# Shaping a nanobody against a MOSC domain-containing protein

Let's begin with an aspartate, a short, negatively charged side chain in a loop of our target, a MOSC domain-containing protein. Around it lies a mix of charged, polar and nonpolar residues, and our question is what a nanobody should offer such a surface.

Here is the target: MALNPDSPLGKLMATLPQTGQVTWIGVRPARDVAMLEVDAAQATTGIGLVGDRYKGGSGKRGITLLQAEHLPVIAALAGQAALAPATLRRNLVVVGIPLIALKGRRFRIGEVELEGTDPCDPCSRMEEALGPGGYNAMRGHGGLCARILRGGVLRIGDTVQAL

And here is the starting nanobody: QLQLQESGPGLVKPSETLSLTCTVSGGSDKYDLALVGWIRQPPGKGLEWIGHIFSNGNPYYNPSLENRVTISVDTSKNQFSLKLSSVTAADTAVYYCARMRYIGVNEVGFRVRGQGTLVTVSS

This is the structural model for those sequences.
Amino acid sequence: MALNPDSPLGKLMATLPQTGQVTWIGVRPARDVAMLEVDAAQATTGIGLVGDRYKGGSGKRGITLLQAEHLPVIAALAGQAALAPATLRRNLVVVGIPLIALKGRRFRIGEVELEGTDPCDPCSRMEEALGPGGYNAMRGHGGLCARILRGGVLRIGDTVQAL
Amino acid sequence: QLQLQESGPGLVKPSETLSLTCTVSGGSDKYDLALVGWIRQPPGKGLEWIGHIFSNGNPYYNPSLENRVTISVDTSKNQFSLKLSSVTAADTAVYYCARMRYIGVNEVGFRVRGQGTLVTVSS
């Protein structure tokens, strides 16, 4: 949906004073293999993370980000006490900045520049990971996909901010 | 194998500052200090998280201690430190340094823990 950026709603949606922080990083070495938790990952411009199974194409899903605050929401809706960050198979867990506001915007994580592309919708495999109803428990809370505009090293603790 | 070793005085007088250093060795990753912190166990009680710090210098502290706690990291020396000011007998505990990981939004655990060092607060 395109909004007039000068409209009241357009101005509200553009207002993003928060900064975020990367609290967790993981890569997926292969299909059906557990995520590897890492303290840093090399982001390659236009592609993805070194060691991650994502192979590109358009690059629109080069990095996947999960809203940390959504972990307990997803857990509660899936009938579970808690969820480990690795369960949802997103590359980064980010706290403190509403990731939905980064859709269509350029942002920086440490030295790496990105553009938010699409919501990261859960796939059918989330039903296996979260149990019956897990796909829907994650739907709307699956995080943000992003394209890497300028590569570099992503580290836990890096600041996330809009450009 | 990553190893963590606490060092510092084992006896601290009331009202003074408890000061500990953790030296990290045996790691093969330049990010060994990416997320590190301190835990303590008072006599007869469970483990209490004191705080942690990312290598970029951003610290997070237990709210009950935050007015008295400073954690810092020195990546050039592969060390990080704890200072706890204005100590009382209630601060007597075994203090552990740890390489940490987030396990939830505001929940941290440890990946590797040091052996611990007893610090007694006494006149």

Every structure we discuss is modelled, and every outcome is predicted from those models, not measured. Numbering runs sequentially along each chain, without an antibody scheme. All mutations are in the nanobody's binding loops, the CDRs, and each candidate is made from and compared with the baseline, our best design so far. At the outset, the nanobody has no reliable placement on the target.

## 1. A34M/R101Y

We start with A34M in CDR1 and R101Y in CDR3, and the predicted effect is negative. One mutation lengthens a nonpolar side chain, while the other trades a positive charge for an aromatic ring. Neither design docks convincingly, so we have no contacts to explain the drop.

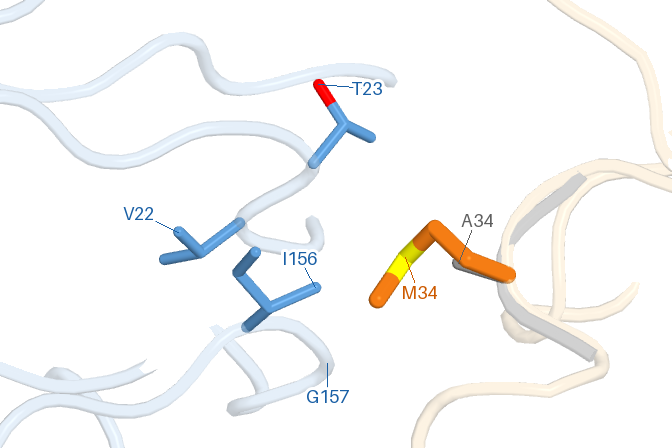
A34M near target Val22, Thr23, Ile156 and Gly157, with the old binder laid onto the new pose, the old side chain gray, the new one orange and target residues blue. These views use one predicted model apiece and draw its polar contacts as dashes; some don't hold up in repeat predictions, and the text doesn't count them.

## 2. N56F

N56F, in CDR2, scores below the baseline. A small polar amide becomes a bulky hydrophobic ring. Perhaps this position prefers something compact and polar, but without a dependable pose that is only an inference.

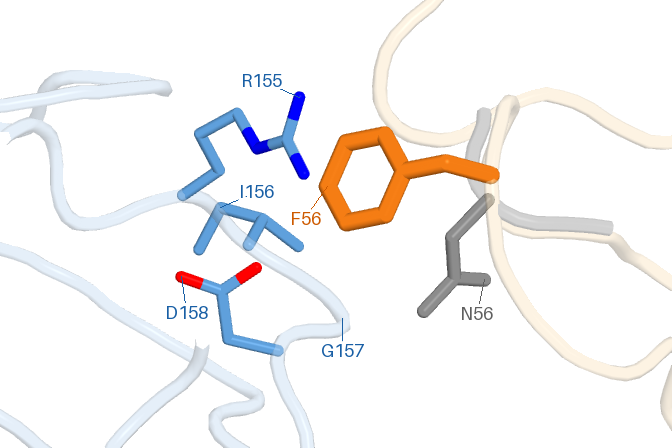
N56F with target Arg155, Ile156, Gly157 and Asp158.

## 3. F54P

Staying in CDR2, F54P gives a poorer predicted binder. Proline removes the aromatic ring and restricts the backbone. Either could matter, and the uncertain placement cannot tell us which.

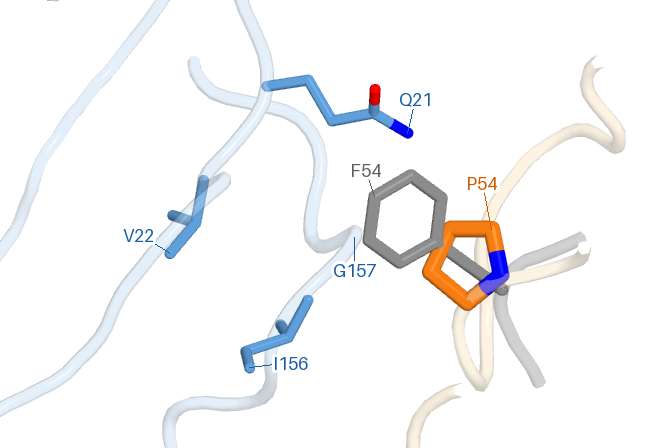
F54P beside target Gln21, Val22, Ile156 and Gly157.

## 4. F54N/R111K

Now take F54N in CDR2 with R111K in CDR3: the pair scores below the baseline. Position 54 turns polar, while position 111 keeps its charge on a different group. We still have no trustworthy interface to inspect.

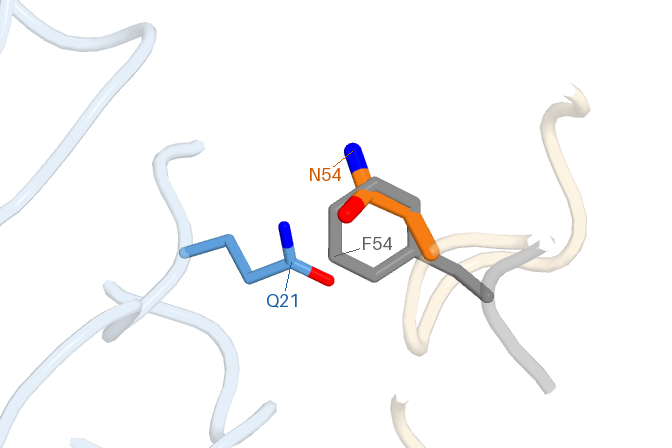
F54N near target Gln21, with the old binder laid onto the new pose.

## 5. Y31W/R99N

For Y31W in CDR1 and R99N in CDR3, the predicted effect is negative. An aromatic side chain grows and a positive charge disappears. With the pose unresolved, the cause stays open.

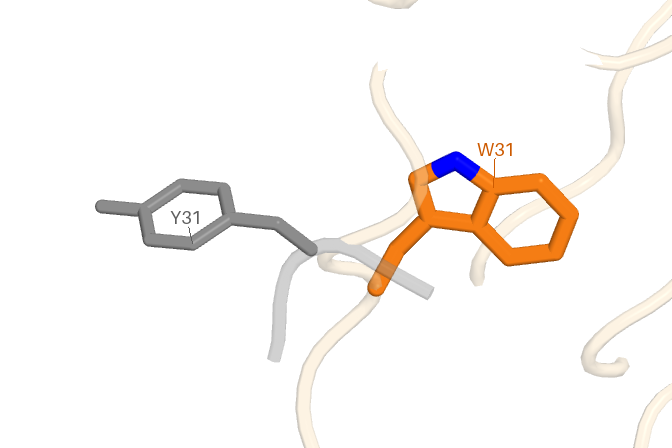
Y31W, with the old binder laid onto the new pose and no target residue near enough to draw.

## 6. F54Q/R101K

F54Q/R101K, spanning CDR2 and CDR3, is a poorer predicted binder, again without a credible pose. Every candidate so far that replaces the nanobody's Phe54 falls short. That hints that the ring is useful, although only proline is tested alone.

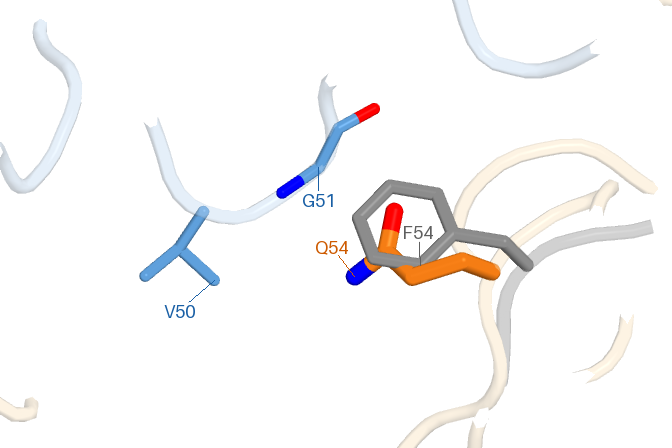
F54Q near target Val50 and Gly51, with the old binder laid onto the new pose.

## 7. L35M/N58T

L35M in CDR1 with N58T in CDR2 scores below the baseline. These are mild exchanges, nonpolar for nonpolar and polar for polar, and no reliable contacts account for the result. The starting sequence remains our baseline.

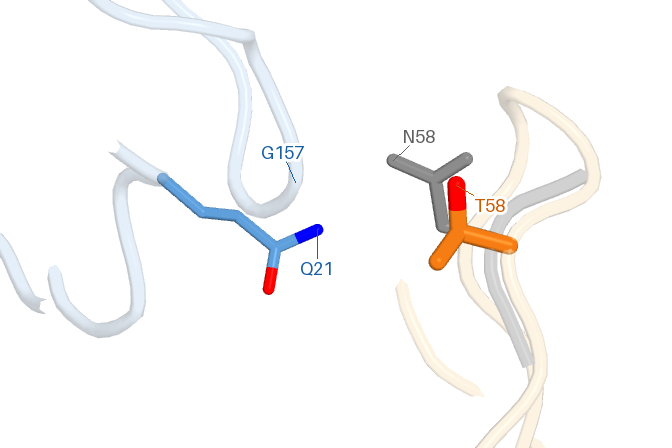
N58T with target Gln21 and Gly157.

## 8. S55Y/R99K

Next come S55Y in CDR2 and R99K in CDR3, and the predicted effect is positive. We now have a pose we can read. The nanobody's Tyr55 rests against target Arg155 and Ile156 and hydrogen-bonds to Asp158. Its Lys99 forms a salt bridge with target Asp39, our opening aspartate.

Ring packing and charge pairing could both help settle the nanobody, but they arrive together, so neither gets sole credit. We carry both mutations forward.

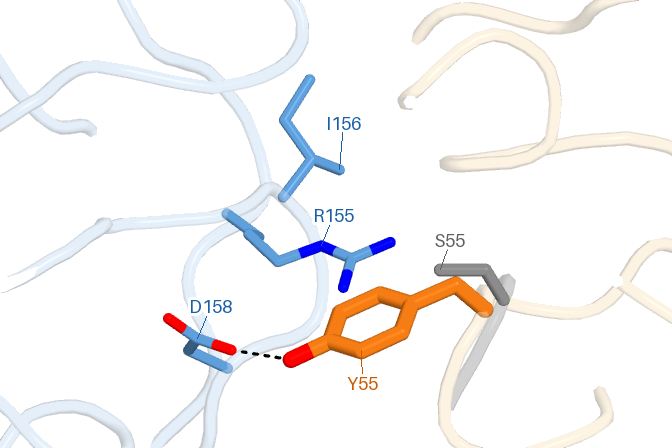
S55Y with target Arg155, Ile156 and Asp158.

## 9. Y55A/K99L

At those same positions, Y55A/K99L scores far below the new baseline, and the defined pose is lost. Alanine cannot reproduce tyrosine's hydrogen bond to target Asp158, and leucine has no charge to pair with target Asp39. We cannot divide the cost between them.

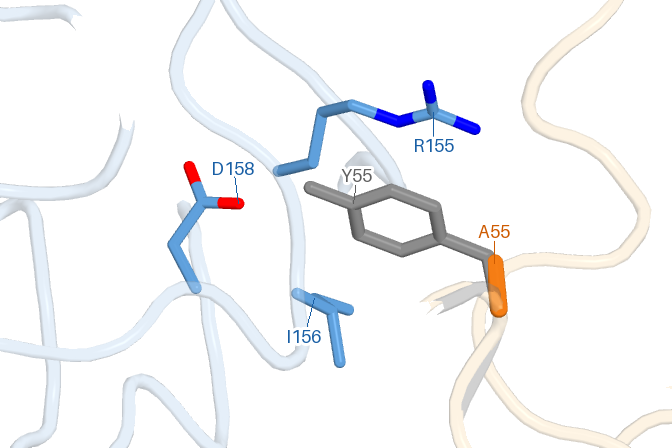
Y55A laid onto the earlier design's pose, with target Arg155, Ile156 and Asp158.

## 10. K30E/N56S

K30E in CDR1 and N56S in CDR2 make a poorer predicted binder. Where Lys30 has no consistent partner, Glu30 forms a salt bridge with target Arg155. A close approach of like charges, nanobody Asp29 and target Asp39, also goes away.

Both sound helpful, but look at position 56. Asparagine hydrogen-bonds to the backbone of target Gly157, whereas serine only grazes that residue. This loss may outweigh the gains, and we keep the baseline.

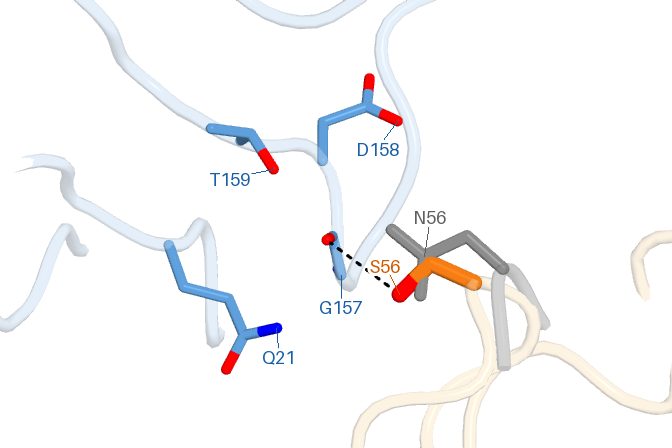
N56S with target Gln21, Gly157, Asp158 and Thr159.

## 11. F54Y/Y102I

With F54Y in CDR2 and Y102I in CDR3, the predicted effect is strongly negative. In the baseline, Phe54 lies against target Gln21, Ile156 and Gly157, and Tyr102 against target Thr23. The candidate has no dependable placement. The added hydroxyl at 54 may fit badly, or the ring at 102 may be missed.

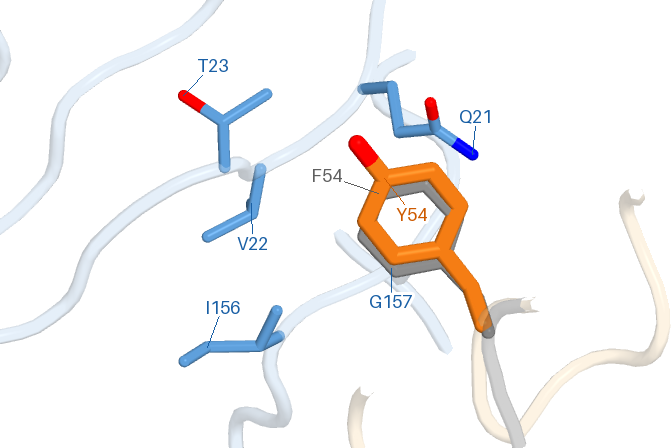
F54Y laid onto the earlier design's pose, with target Gln21, Val22, Thr23, Ile156 and Gly157.

## 12. Y55S/N56S

Y55S/N56S, at neighbouring CDR2 positions, scores far below the baseline. It removes both the tyrosine that meets target Arg155, Ile156 and Asp158 and the asparagine that bonds to Gly157. The pose becomes uncertain, suggesting that two serines offer too little hold on this stretch.

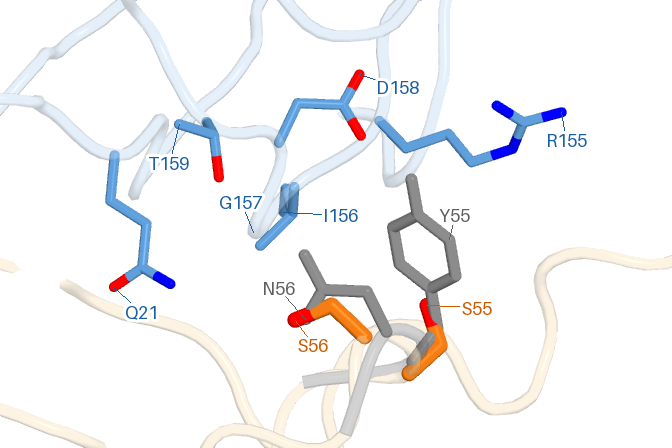
Y55S/N56S with target Gln21, Arg155, Ile156, Gly157, Asp158 and Thr159.

## 13. V105K

V105K, alone in CDR3, yields a much poorer predicted binder. The baseline's Val105 sits against Pro72 in a target helix, and with lysine there is no longer a clear docking position. Proline's ring is nonpolar, so a flexible, charged side chain is plausibly a poor partner for it.

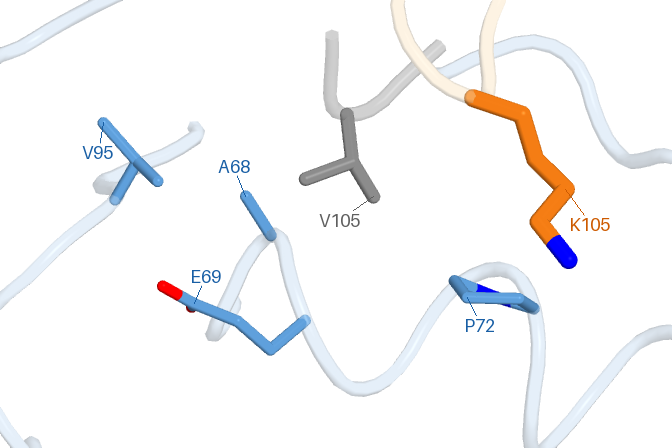
V105K laid onto the earlier design's pose, with target Ala68, Glu69, Pro72 and Val95.

## 14. Y55N/R111A

Y55N in CDR2 with R111A in CDR3 has a large negative predicted effect. We give up the ring that leans on target Arg155 and Ile156, along with Arg111's salt bridge to target Asp39. No reliable pose remains, and either loss could be responsible.

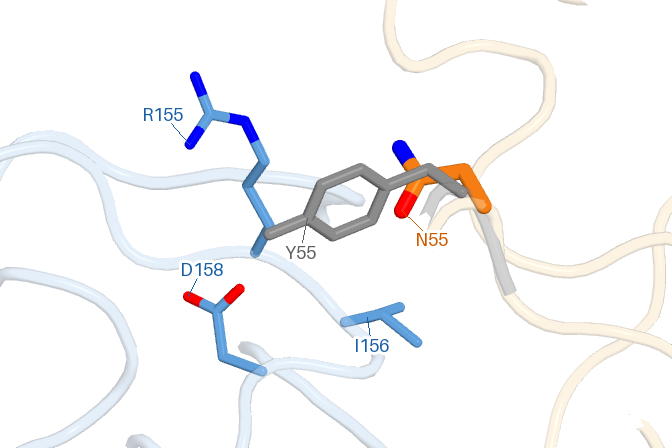
Y55N with target Arg155, Ile156 and Asp158.

## 15. Y55S/N56T

Y55S/N56T, both in CDR2, scores above the baseline. Ser55 keeps none of tyrosine's steady contacts. Thr56, however, preserves the hydrogen bond to the backbone of target Gly157 and also packs against that residue. Elsewhere, nanobody Arg111 gains contact with target Glu37, while nanobody Asp32 comes close to the like-charged target Asp39.

Compare this with candidate 12, which differs only in having serine at 56. Threonine's extra methyl group separates a large loss from a gain, perhaps by fitting snugly against a glycine, where no side chain shields the backbone. Tyr55 proves dispensable in this setting, and both mutations enter the baseline.

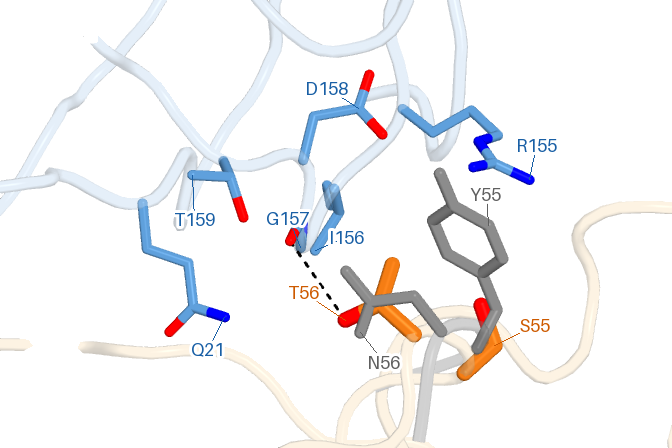
Y55S/N56T with target Gln21, Arg155, Ile156, Gly157, Asp158 and Thr159.

## 16. V105Y

V105Y in CDR3 gives a much better predicted binder. In the current baseline, valine touches target Glu69 and Pro72. Tyrosine keeps both and extends to Ala68, so its broad ring probably covers this helical patch more fully.

The nanobody's Asp29 and Asp32 also cease to crowd target Asp39, and reduced repulsion may contribute. This is a single mutation, so we can credit it directly, and we carry it forward.

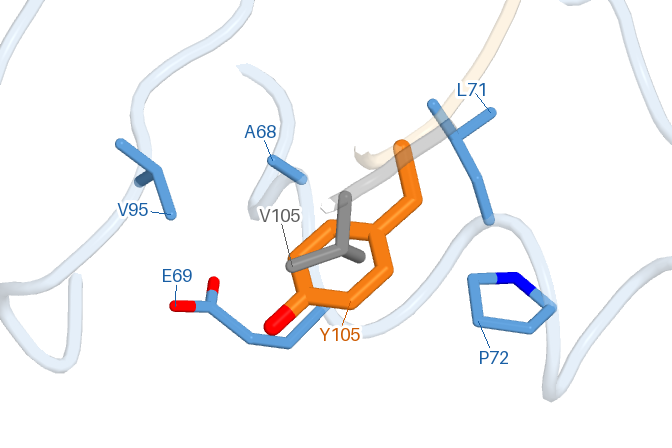
V105Y with target Ala68, Glu69, Leu71, Pro72 and Val95.

## 17. A34I/Y102I

For A34I in CDR1 and Y102I in CDR3, the predicted effect is negative. Ile34 retains alanine's contacts with target Asp39 and Ile156 and adds Arg155. Ile102 meets target Thr23, as tyrosine does.

The surroundings change, though. Nanobody Tyr31 leaves target Val153 and touches Asp39, and nanobody Asp29 again approaches that negative charge. Extra bulk at 34 may displace CDR1, but we cannot exclude a cost at 102. The baseline stands.

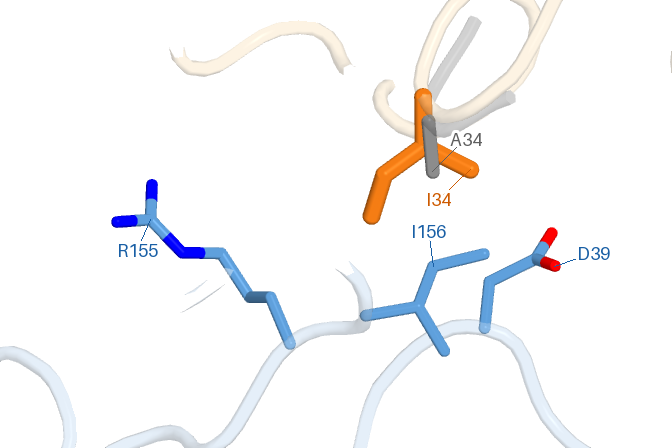
A34I with target Asp39, Arg155 and Ile156.

## 18. Y60R

Y60R in CDR2 scores about level with the baseline. Tyr60 hydrogen-bonds to target Gln21, whereas arginine finds no lasting partner, and the salt bridge from nanobody Arg111 to target Asp39 is lost too. The contacts do not explain why this costs so little. We keep tyrosine.

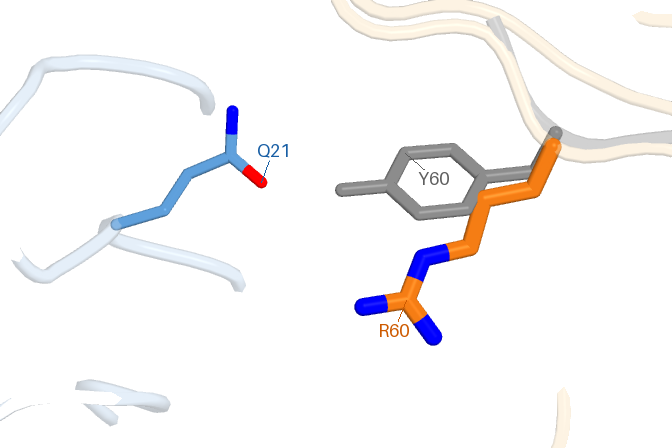
Y60R with target Gln21.

## What this target wants

Our best design is candidate 16, which carries N56T/R99K/V105Y, with position 55 back at its original serine. It is a far better predicted binder than the start, with a confidently modelled interface.

Here is its sequence: QLQLQESGPGLVKPSETLSLTCTVSGGSDKYDLALVGWIRQPPGKGLEWIGHIFSTGNPYYNPSLENRVTISVDTSKNQFSLKLSSVTAADTAVYYCAKMRYIGYNEVGFRVRGQGTLVTVSS

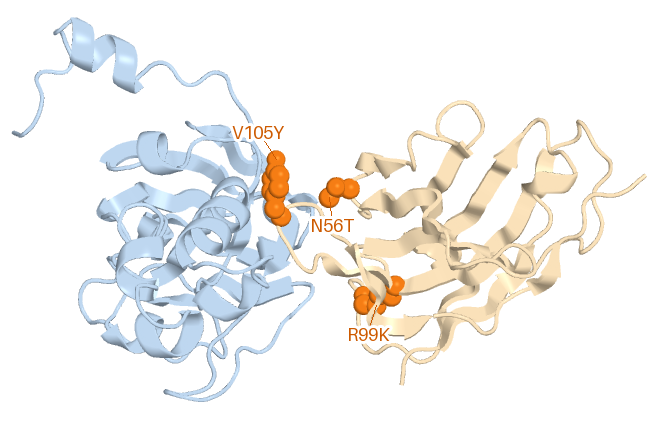
The final complex, with the target pale blue, the binder pale orange and the side chains that differ from the start as orange spheres.

So what do the predictions favor? The clearest evidence is for tyrosine at nanobody position 105, spread over target Ala68, Glu69 and Pro72, and threonine at 56, offering both packing and a hydrogen bond to target Gly157.

They also favor positive charge facing the target's acidic loop, where nanobody Lys99 and Arg111 pair with Asp39, and Arg101 with Glu37. None of these is mutated alone, and the Arg111 bridge can lapse with little predicted cost. Around target Ile156, the preferred design keeps a small Ala34, a nonpolar Leu35 and an aromatic Phe54. Its Tyr31 covers target Ala40, Val153 and Arg155, and its Tyr102 meets Thr23, while the hydrogen bond from Tyr60 appears optional.

The predictions disfavor lysine at 105, serine or phenylalanine at 56, and every tested candidate that replaces Phe54 or removes the charge at 99. They also suggest, more tentatively, keeping the nanobody's acidic side chains away from the residue we began with, target Asp39.